Researcher: A tryptophan stands out at this site, on a target helix that carries a second one two turns along. The target is a secreted protein from Pseudomonadota, with this sequence: MLNLFRTQSGPIRFPSVVASSFCVALALASQAASAAEVTVFTDRSVTLKSAENANVVRLDEAQEIEAGLAADLPADPHRAQAIVQERLKQGGARLQRDLASAWQGVADAWSLSVSTVPAVVVDRRYVIYGETDVARAVARIEAYRRAQP

The starting design is a 93-residue minibinder: MSIKLKYGIKMILLNHYYENKINKLFEKYAGEPPKEPLINLLVDNDYEIGDGVEIKEEDLEEFEKEFEEIVEEYKKKREELEEEFDKELKEEN

Predicted complex (target, then binder):
């Protein structure tokens, strides 16, 4: 029996369970919008509710695409690189766009300092963690905004 | 080739390289590679090696030291790649 190591976070942190900690992170931004922009960072471990009007970003998508590209690679790094590049070329514009989009999602989470999923972000300024009902998360953020001076 | 595709390819190759190193370590101490790839578990930050690994008790300290070294090296290289990606994305904008 071996219990060797707790891994440290990479660029994307996907804790399996986020206990009851609701954090509203405030970042100052001078943007006036007539309609709220709602982005939800999530992964396959989370079931969302009321997300129909949100931009849903799956942070595990890049890893899923990469696993497919990495299947049965030889140990030699130069041969592995050539095979990955050929697989990406043969997957065509659709595969290349999906991978680029998945990495853009990761970069967006980094830019917003998203630390766990689910994260509901409104107007790139207000965030609630751990709430799977997107409409409820948005309502809580809007109530918080109305309480500000 | 876009910056995002470039770093996607680099990440795939980084993970493959370190998976090979992990496999070799397990072959050295357990006589066989892990039952499933471990690198994805390291990335997911929900990592624990379970009962599927048979390593002699007298070898555990050495195995753990070598494994920790591989993981720390991987984390460092992954962080360097992520920083490079973030920097190049900001310069594109």
């Amino acid at each position: 029996m071996l219990n060797l190591f707790r891994t440290q976070s990479g660029p994307i942190r996907f804790p399996s369970v986020v206990a009851s900690s609701f954090c509203v992170a405030l970042a100052l931004a001078s943007q006036a919008a007539s309609a709220a922009e709602v982005t939800v960072f999530t992964d396959r471990s989370v079931t969302l509710k009321s997300a129909e009007n949100a931009n849903v970003v799956r942070l595990d998508e890049a890893q899923e695409i990469e696993a497919g590209l990495a299947a049965d690679l030889p140990a030699d790094p130069h041969r592995a690189q050539a095979i990955v590049q050929e697989r990406l070329k043969q997957g065509g514009a659709r595969l290349q766009r999906d991978l680029a989009s998945a990495w853009q999602g990761v970069a967006d989470a980094w830019s917003l300092s998203v630390s766990t999923v689910p994260a509901v972000v409104v107007d790139r300024r207000y965030v609630i963690y751990g709430e799977t009902d997107v409409a409820r998360a948005v309502a809580r953020i809007e109530a918080y905004r109305r309480a500000q001076p | 080739m876009s910056i995002k595709l470039k770093y996607g390819i680099k990440m795939i190759l980084l993970n493959h390289y370190y998976e090979n190193k992990i496999n070799k370590l397990f072959e050295k101490y357990a006589g066989e590679p892990p039952k499933e790839p471990l690198i994805n578990l390291l990335v997911d930050n929900d990592y624990e090696i379970g009962d599927g690994v048979e390593i002699k008790e007298e070898d555990l300290e050495e195995f753990e030291k070598e494994f920790e070294e591989i993981v720390e090296e991987y984390k460092k290289k992954r962080e360097e790649l992520e920083e490079e990606f973030d920097k190049e994305l900001k310069e594109e904008n």

Modeller: Every structure and binding outcome here is predicted, and none is measured.

Researcher: Does putting asparagine in place of the binder's Ile12, with histidine in place of Asp51, cost us anything in binding?

Modeller: Yes, predicted binding weakens, so the starting design stays. Ile12, in the binder's first helix, rests against the target's Glu66, Leu69 and Val84, while Asp51, in a loop, has no lasting contact. The variant cannot be placed reliably on the target. A polar amide in a largely hydrophobic patch is the likelier cause, but the two substitutions are not separated.

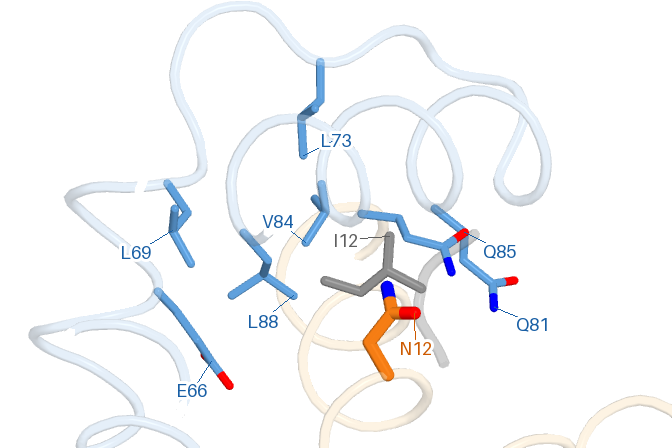
Asparagine in place of Ile12, with the old side chain gray, the new one orange and target residues, including Glu66, Leu69 and Val84, blue. Throughout, dashed lines are the polar contacts of just the one model drawn; a bond that most other predictions lack is treated as absent in the text.

Researcher: Does alanine in place of Ile9 give better affinity than the starting design has?

Modeller: No, poorer predicted affinity, and Ile9 stays. It reaches from the first helix to the target's Val84 and Leu88. With alanine, no trustworthy binding arrangement emerges, probably because a methyl group is too short to cover those hydrophobic side chains.

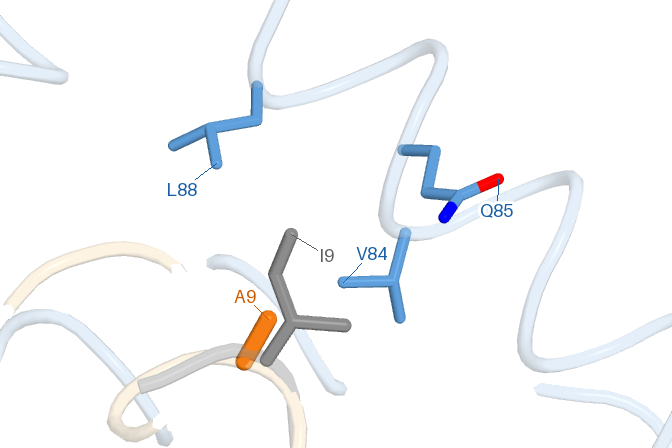
Alanine in place of Ile9, laid onto the earlier design's pose, with target Val84, Gln85 and Leu88.

Researcher: Assume proline goes in place of Lys4. Is binding predicted to drop?

Modeller: No, it's predicted to rise, making this the best design so far. Lys4 lies against the target's Ala100 and Gln104 and hydrogen bonds to the latter. Proline gives up that bond, keeps both neighbours and adds the target's Trp103. The binder shifts, and its Leu13 now meets target Val84. Proline is often tolerated near the start of a helix, and its compact ring may suit this surface better than a flexible, charged chain.

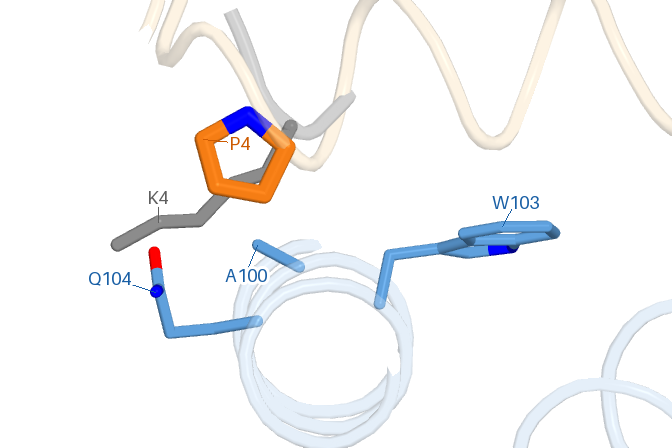
Proline in place of Lys4, with target Ala100, Trp103 and Gln104.

Researcher: With Pro4 carried forward, does arginine in place of Phe85 cost us any binding?

Modeller: Yes, a great deal in the prediction, so Phe85 remains. From the second helix, its ring sits against the target's Trp103, Ala107 and Trp110. The arginine variant has no dependable placement. Arginine can stack on tryptophan, but burying its charge in this nonpolar patch is presumably too costly.

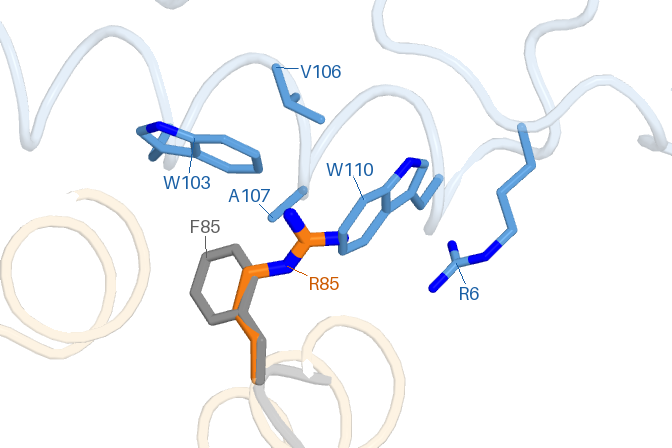
Arginine in place of Phe85, laid onto the earlier design's pose, with target residues including Trp103, Ala107 and Trp110.

Researcher: Does asparagine in place of His16 give better affinity than the best design so far?

Modeller: Yes, better predicted affinity, and Asn16 is carried forward. Both residues, on the first helix, touch the target's Leu73 and hydrogen bond to the backbone of its Pro74. The binder moves, but these unchanged contacts don't explain the gain. The smaller amide may simply fit this target loop more comfortably.

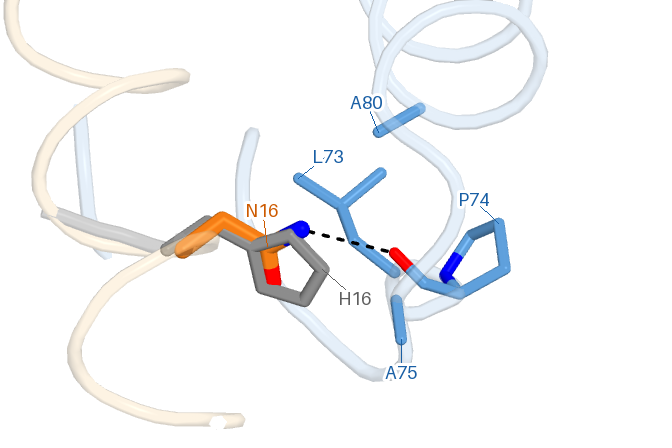
Asparagine in place of His16, with target Leu73, Pro74, Ala75 and Ala80.

Researcher: Suppose we have arginine in place of Asn20. Is binding predicted to drop?

Modeller: Yes, it's predicted to drop, so Asn20 stays. This first-helix residue touches the target's Ala75. Arginine keeps that contact and adds a hydrogen bond to the backbone of target Leu73. The binder also repositions: its Leu5 gains target Leu88, while its Glu82 loses target Trp110. The local gain may be outweighed by a poorer fit elsewhere.

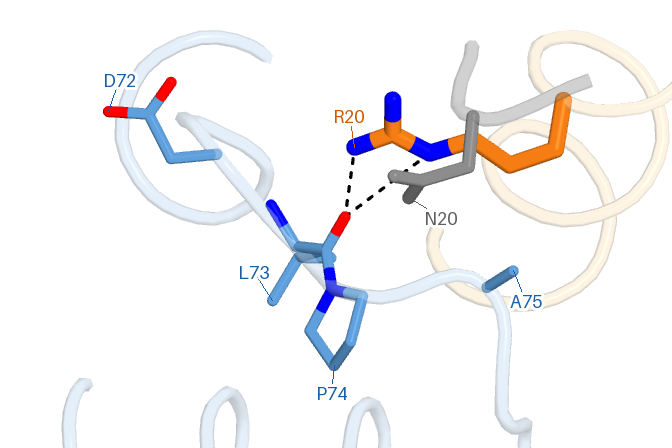
Arginine in place of Asn20, with target Asp72, Leu73, Pro74 and Ala75.

Researcher: Does lysine in place of Pro4, restoring the starting residue, cost us anything?

Modeller: Yes, predicted binding falls sharply, and Pro4 is kept. Proline lies against the target's Ala100, Trp103 and Gln104, whereas this variant cannot be positioned with confidence. That supports the earlier preference for proline. Lysine does have a defined place in the starting design, though, so the size of the penalty may depend on Asn16 now being present.

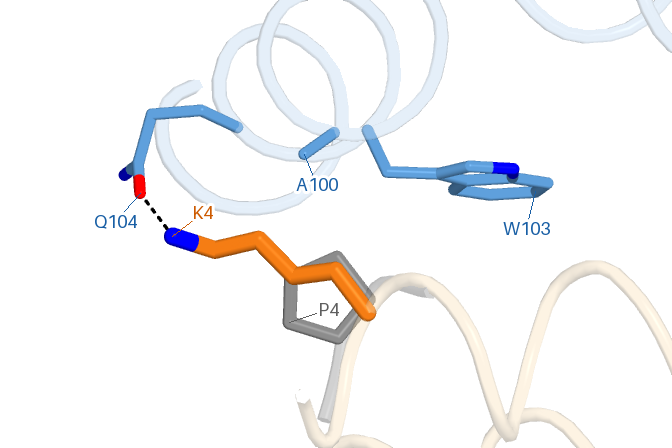
Lysine in place of Pro4, with target Ala100, Trp103 and Gln104.

Researcher: Does isoleucine in place of Leu89 improve affinity over the best design so far?

Modeller: No, computed affinity is far poorer, so leucine stays. Leu89, late in the second helix, only grazes the target's Gln104 and Ala107. Isoleucine makes no consistent contact, and the binder shifts. Such faint contacts hardly explain so large a loss. Isoleucine branches closer to the backbone, which might disturb the helix or its packing.

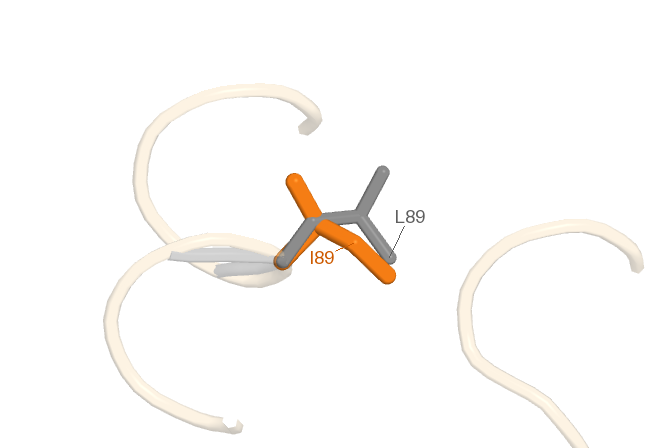
Isoleucine in place of Leu89, with the old binder laid onto the new pose.

Researcher: Assume tyrosine in place of Asn16. Is binding expected to drop?

Modeller: Yes, it's expected to drop steeply, and Asn16 remains. Asparagine touches target Leu73 and bonds to the backbone of target Pro74, while tyrosine leaves the complex uncertain. Since histidine also makes those contacts, a ring is evidently possible here, but tyrosine is probably too long to offer the same bond.

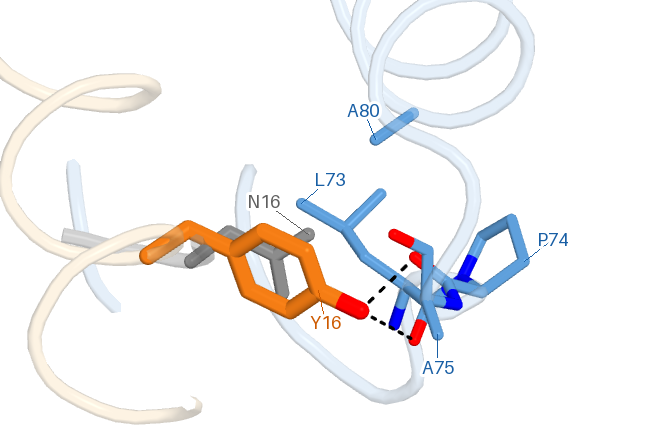
Tyrosine in place of Asn16, with target Leu73, Pro74, Ala75 and Ala80.

Researcher: Is there a binding cost to phenylalanine in place of Gly8?

Modeller: Yes, a large predicted one, so glycine is retained. Gly8, in the first helix, just brushes the target's Glu66, Leu99 and Trp103. With phenylalanine, no convincing arrangement appears. The helix likely runs so close to the target here that a bulky ring has nowhere to go.

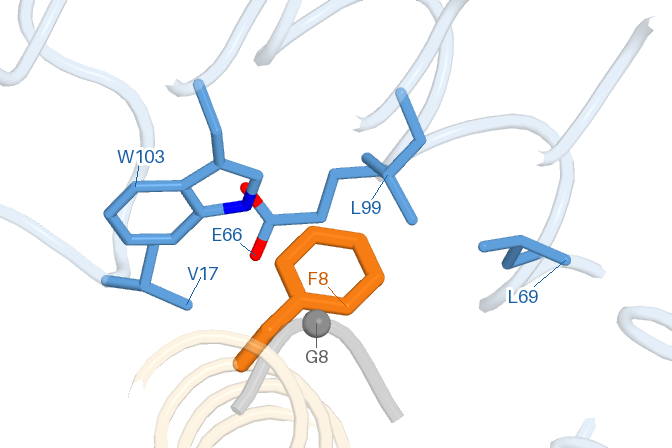
Phenylalanine in place of Gly8, with target residues including Glu66, Leu99 and Trp103.

Researcher: Does valine in place of Asn20 give better affinity than the best design so far?

Modeller: No, poorer modelled affinity, and Asn20 stays again. Both residues touch the target's Ala75, so the contacts don't account for the difference. With arginine also losing, a small polar side chain may be the best match for this spot.

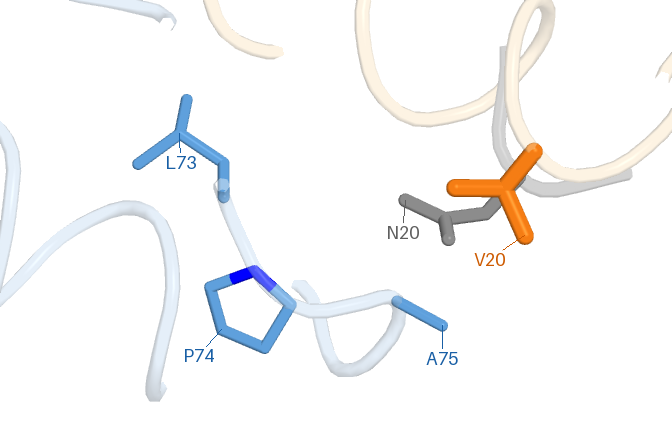
Valine in place of Asn20, with target Leu73, Pro74 and Ala75.

Researcher: Say we put phenylalanine in place of Met11. Is binding predicted to drop?

Modeller: No, it's predicted to rise, and Phe11 joins Pro4 and Asn16 in the best design so far. Old and new side chains both reach from the first helix to the target's Trp103. The binder adjusts its position, and its Asp86 loses touch with target Trp110. A rigid aromatic ring plausibly fits against tryptophan better than flexible methionine does.

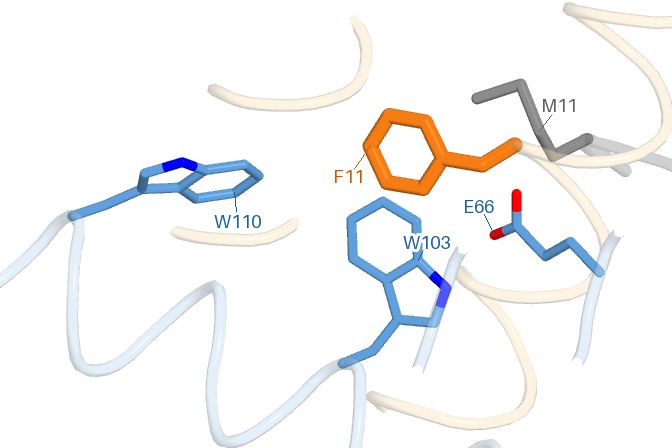
Phenylalanine in place of Met11, with target Glu66, Trp103 and Trp110.

Researcher: Does leucine in place of Glu48 cost us anything in binding?

Modeller: No cost; predicted binding holds, but without a gain Glu48 stays. It sits in the binder's loop, in glancing contact with the target's Arg6, and leucine finds no steady partner. The charge here seems to contribute little.

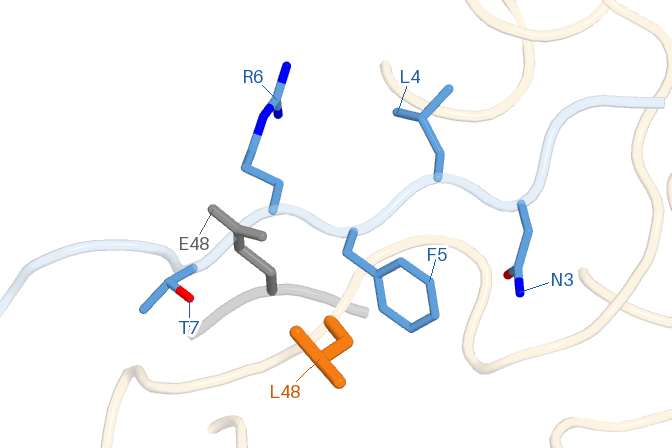
Leucine in place of Glu48, with target residues including Leu4, Phe5 and Arg6.

Researcher: Do aspartate in place of Glu48 and methionine in place of Phe67 together give better affinity?

Modeller: No, about equal predicted affinity, so neither is carried forward. The binder shifts, and aspartate lacks even glutamate's faint contact with target Arg6. Phe67, in the second helix, has no persistent contact at this stage, and methionine only skims target Phe5. Both positions appear tolerant, although opposing effects could cancel.

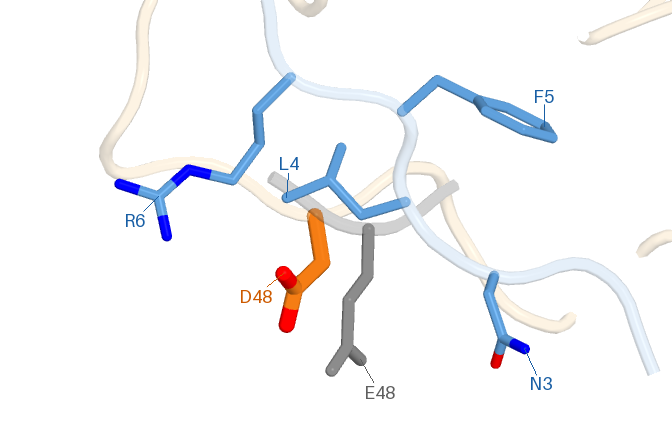
Aspartate in place of Glu48, with target Asn3, Leu4, Phe5 and Arg6.

Researcher: Assume lysine in place of Glu82 and leucine in place of Asp86. Is binding predicted to drop?

Modeller: No, it's predicted to rise, and both second-helix substitutions are kept. Glu82 forms a salt bridge with the target's Arg13 and touches its Trp110; lysine keeps only the tryptophan contact. Asp86 has no stable partner, whereas leucine settles against target Ala107 and Trp110. As the binder moves, its Phe11 gains target Trp110, and its Ile12 trades target Val84 for Leu99. Wider hydrophobic coverage may outweigh the lost salt bridge, but neither substitution can be credited alone.

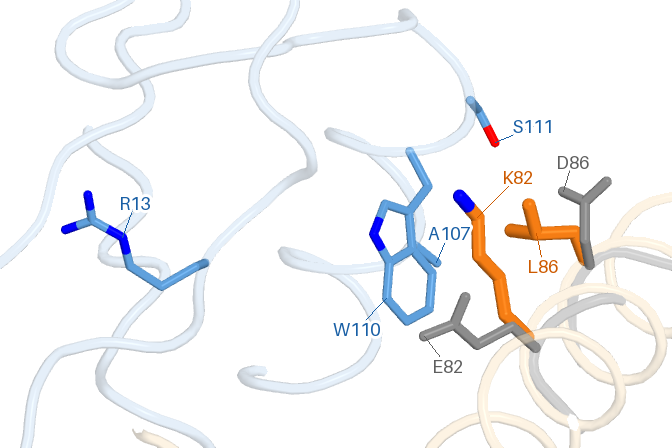
Lysine in place of Glu82 and leucine in place of Asp86, with target Arg13, Ala107, Trp110 and Ser111.

Researcher: Which design comes out best overall?

Modeller: The one with Pro4, Phe11, Asn16, Lys82 and Leu86. It is predicted to bind far better than the start, with a confidently modelled interface. Its sequence is: MSIPLKYGIKFILLNNYYENKINKLFEKYAGEPPKEPLINLLVDNDYEIGDGVEIKEEDLEEFEKEFEEIVEEYKKKREELKEEFLKELKEEN

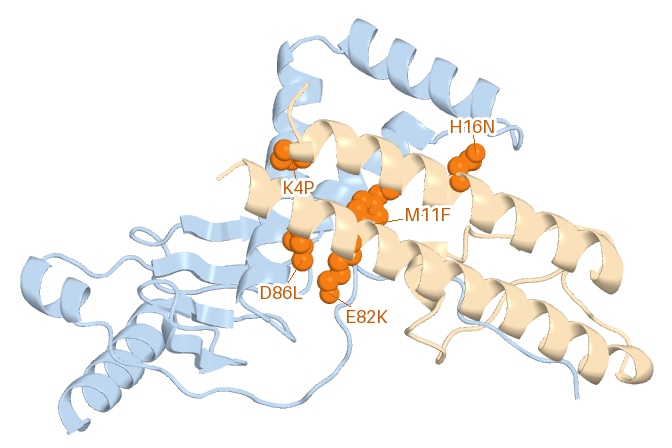
The whole final complex, with the target pale blue, the binder pale orange and side chains that differ from the start as orange spheres.

Researcher: So what does this target want from a binder?

Modeller: The predictions favor nonpolar cover for the target helix bearing Trp103 and Trp110: proline at binder position 4, aromatic rings at 11 and 85, and leucine at 86, seen only together with lysine at 82. They also favor substantial hydrophobic side chains at 9 and 12, facing the target's Leu88 and Leu69 respectively. Against the target loop from Leu73 to Ala75, small, polar asparagine fares best among the residues tried at 16 and 20, with a hydrogen bond from 16 to the target's backbone.

They disfavor bulk at binder position 8, tyrosine at 16, arginine or valine at 20, alanine at 9 and positive charge at 4 or 85. Position 48 appears forgiving, but light contact is no guarantee of that: Gly8 and Leu89 scarcely meet the target, yet the substitution tried at each brings a large predicted loss.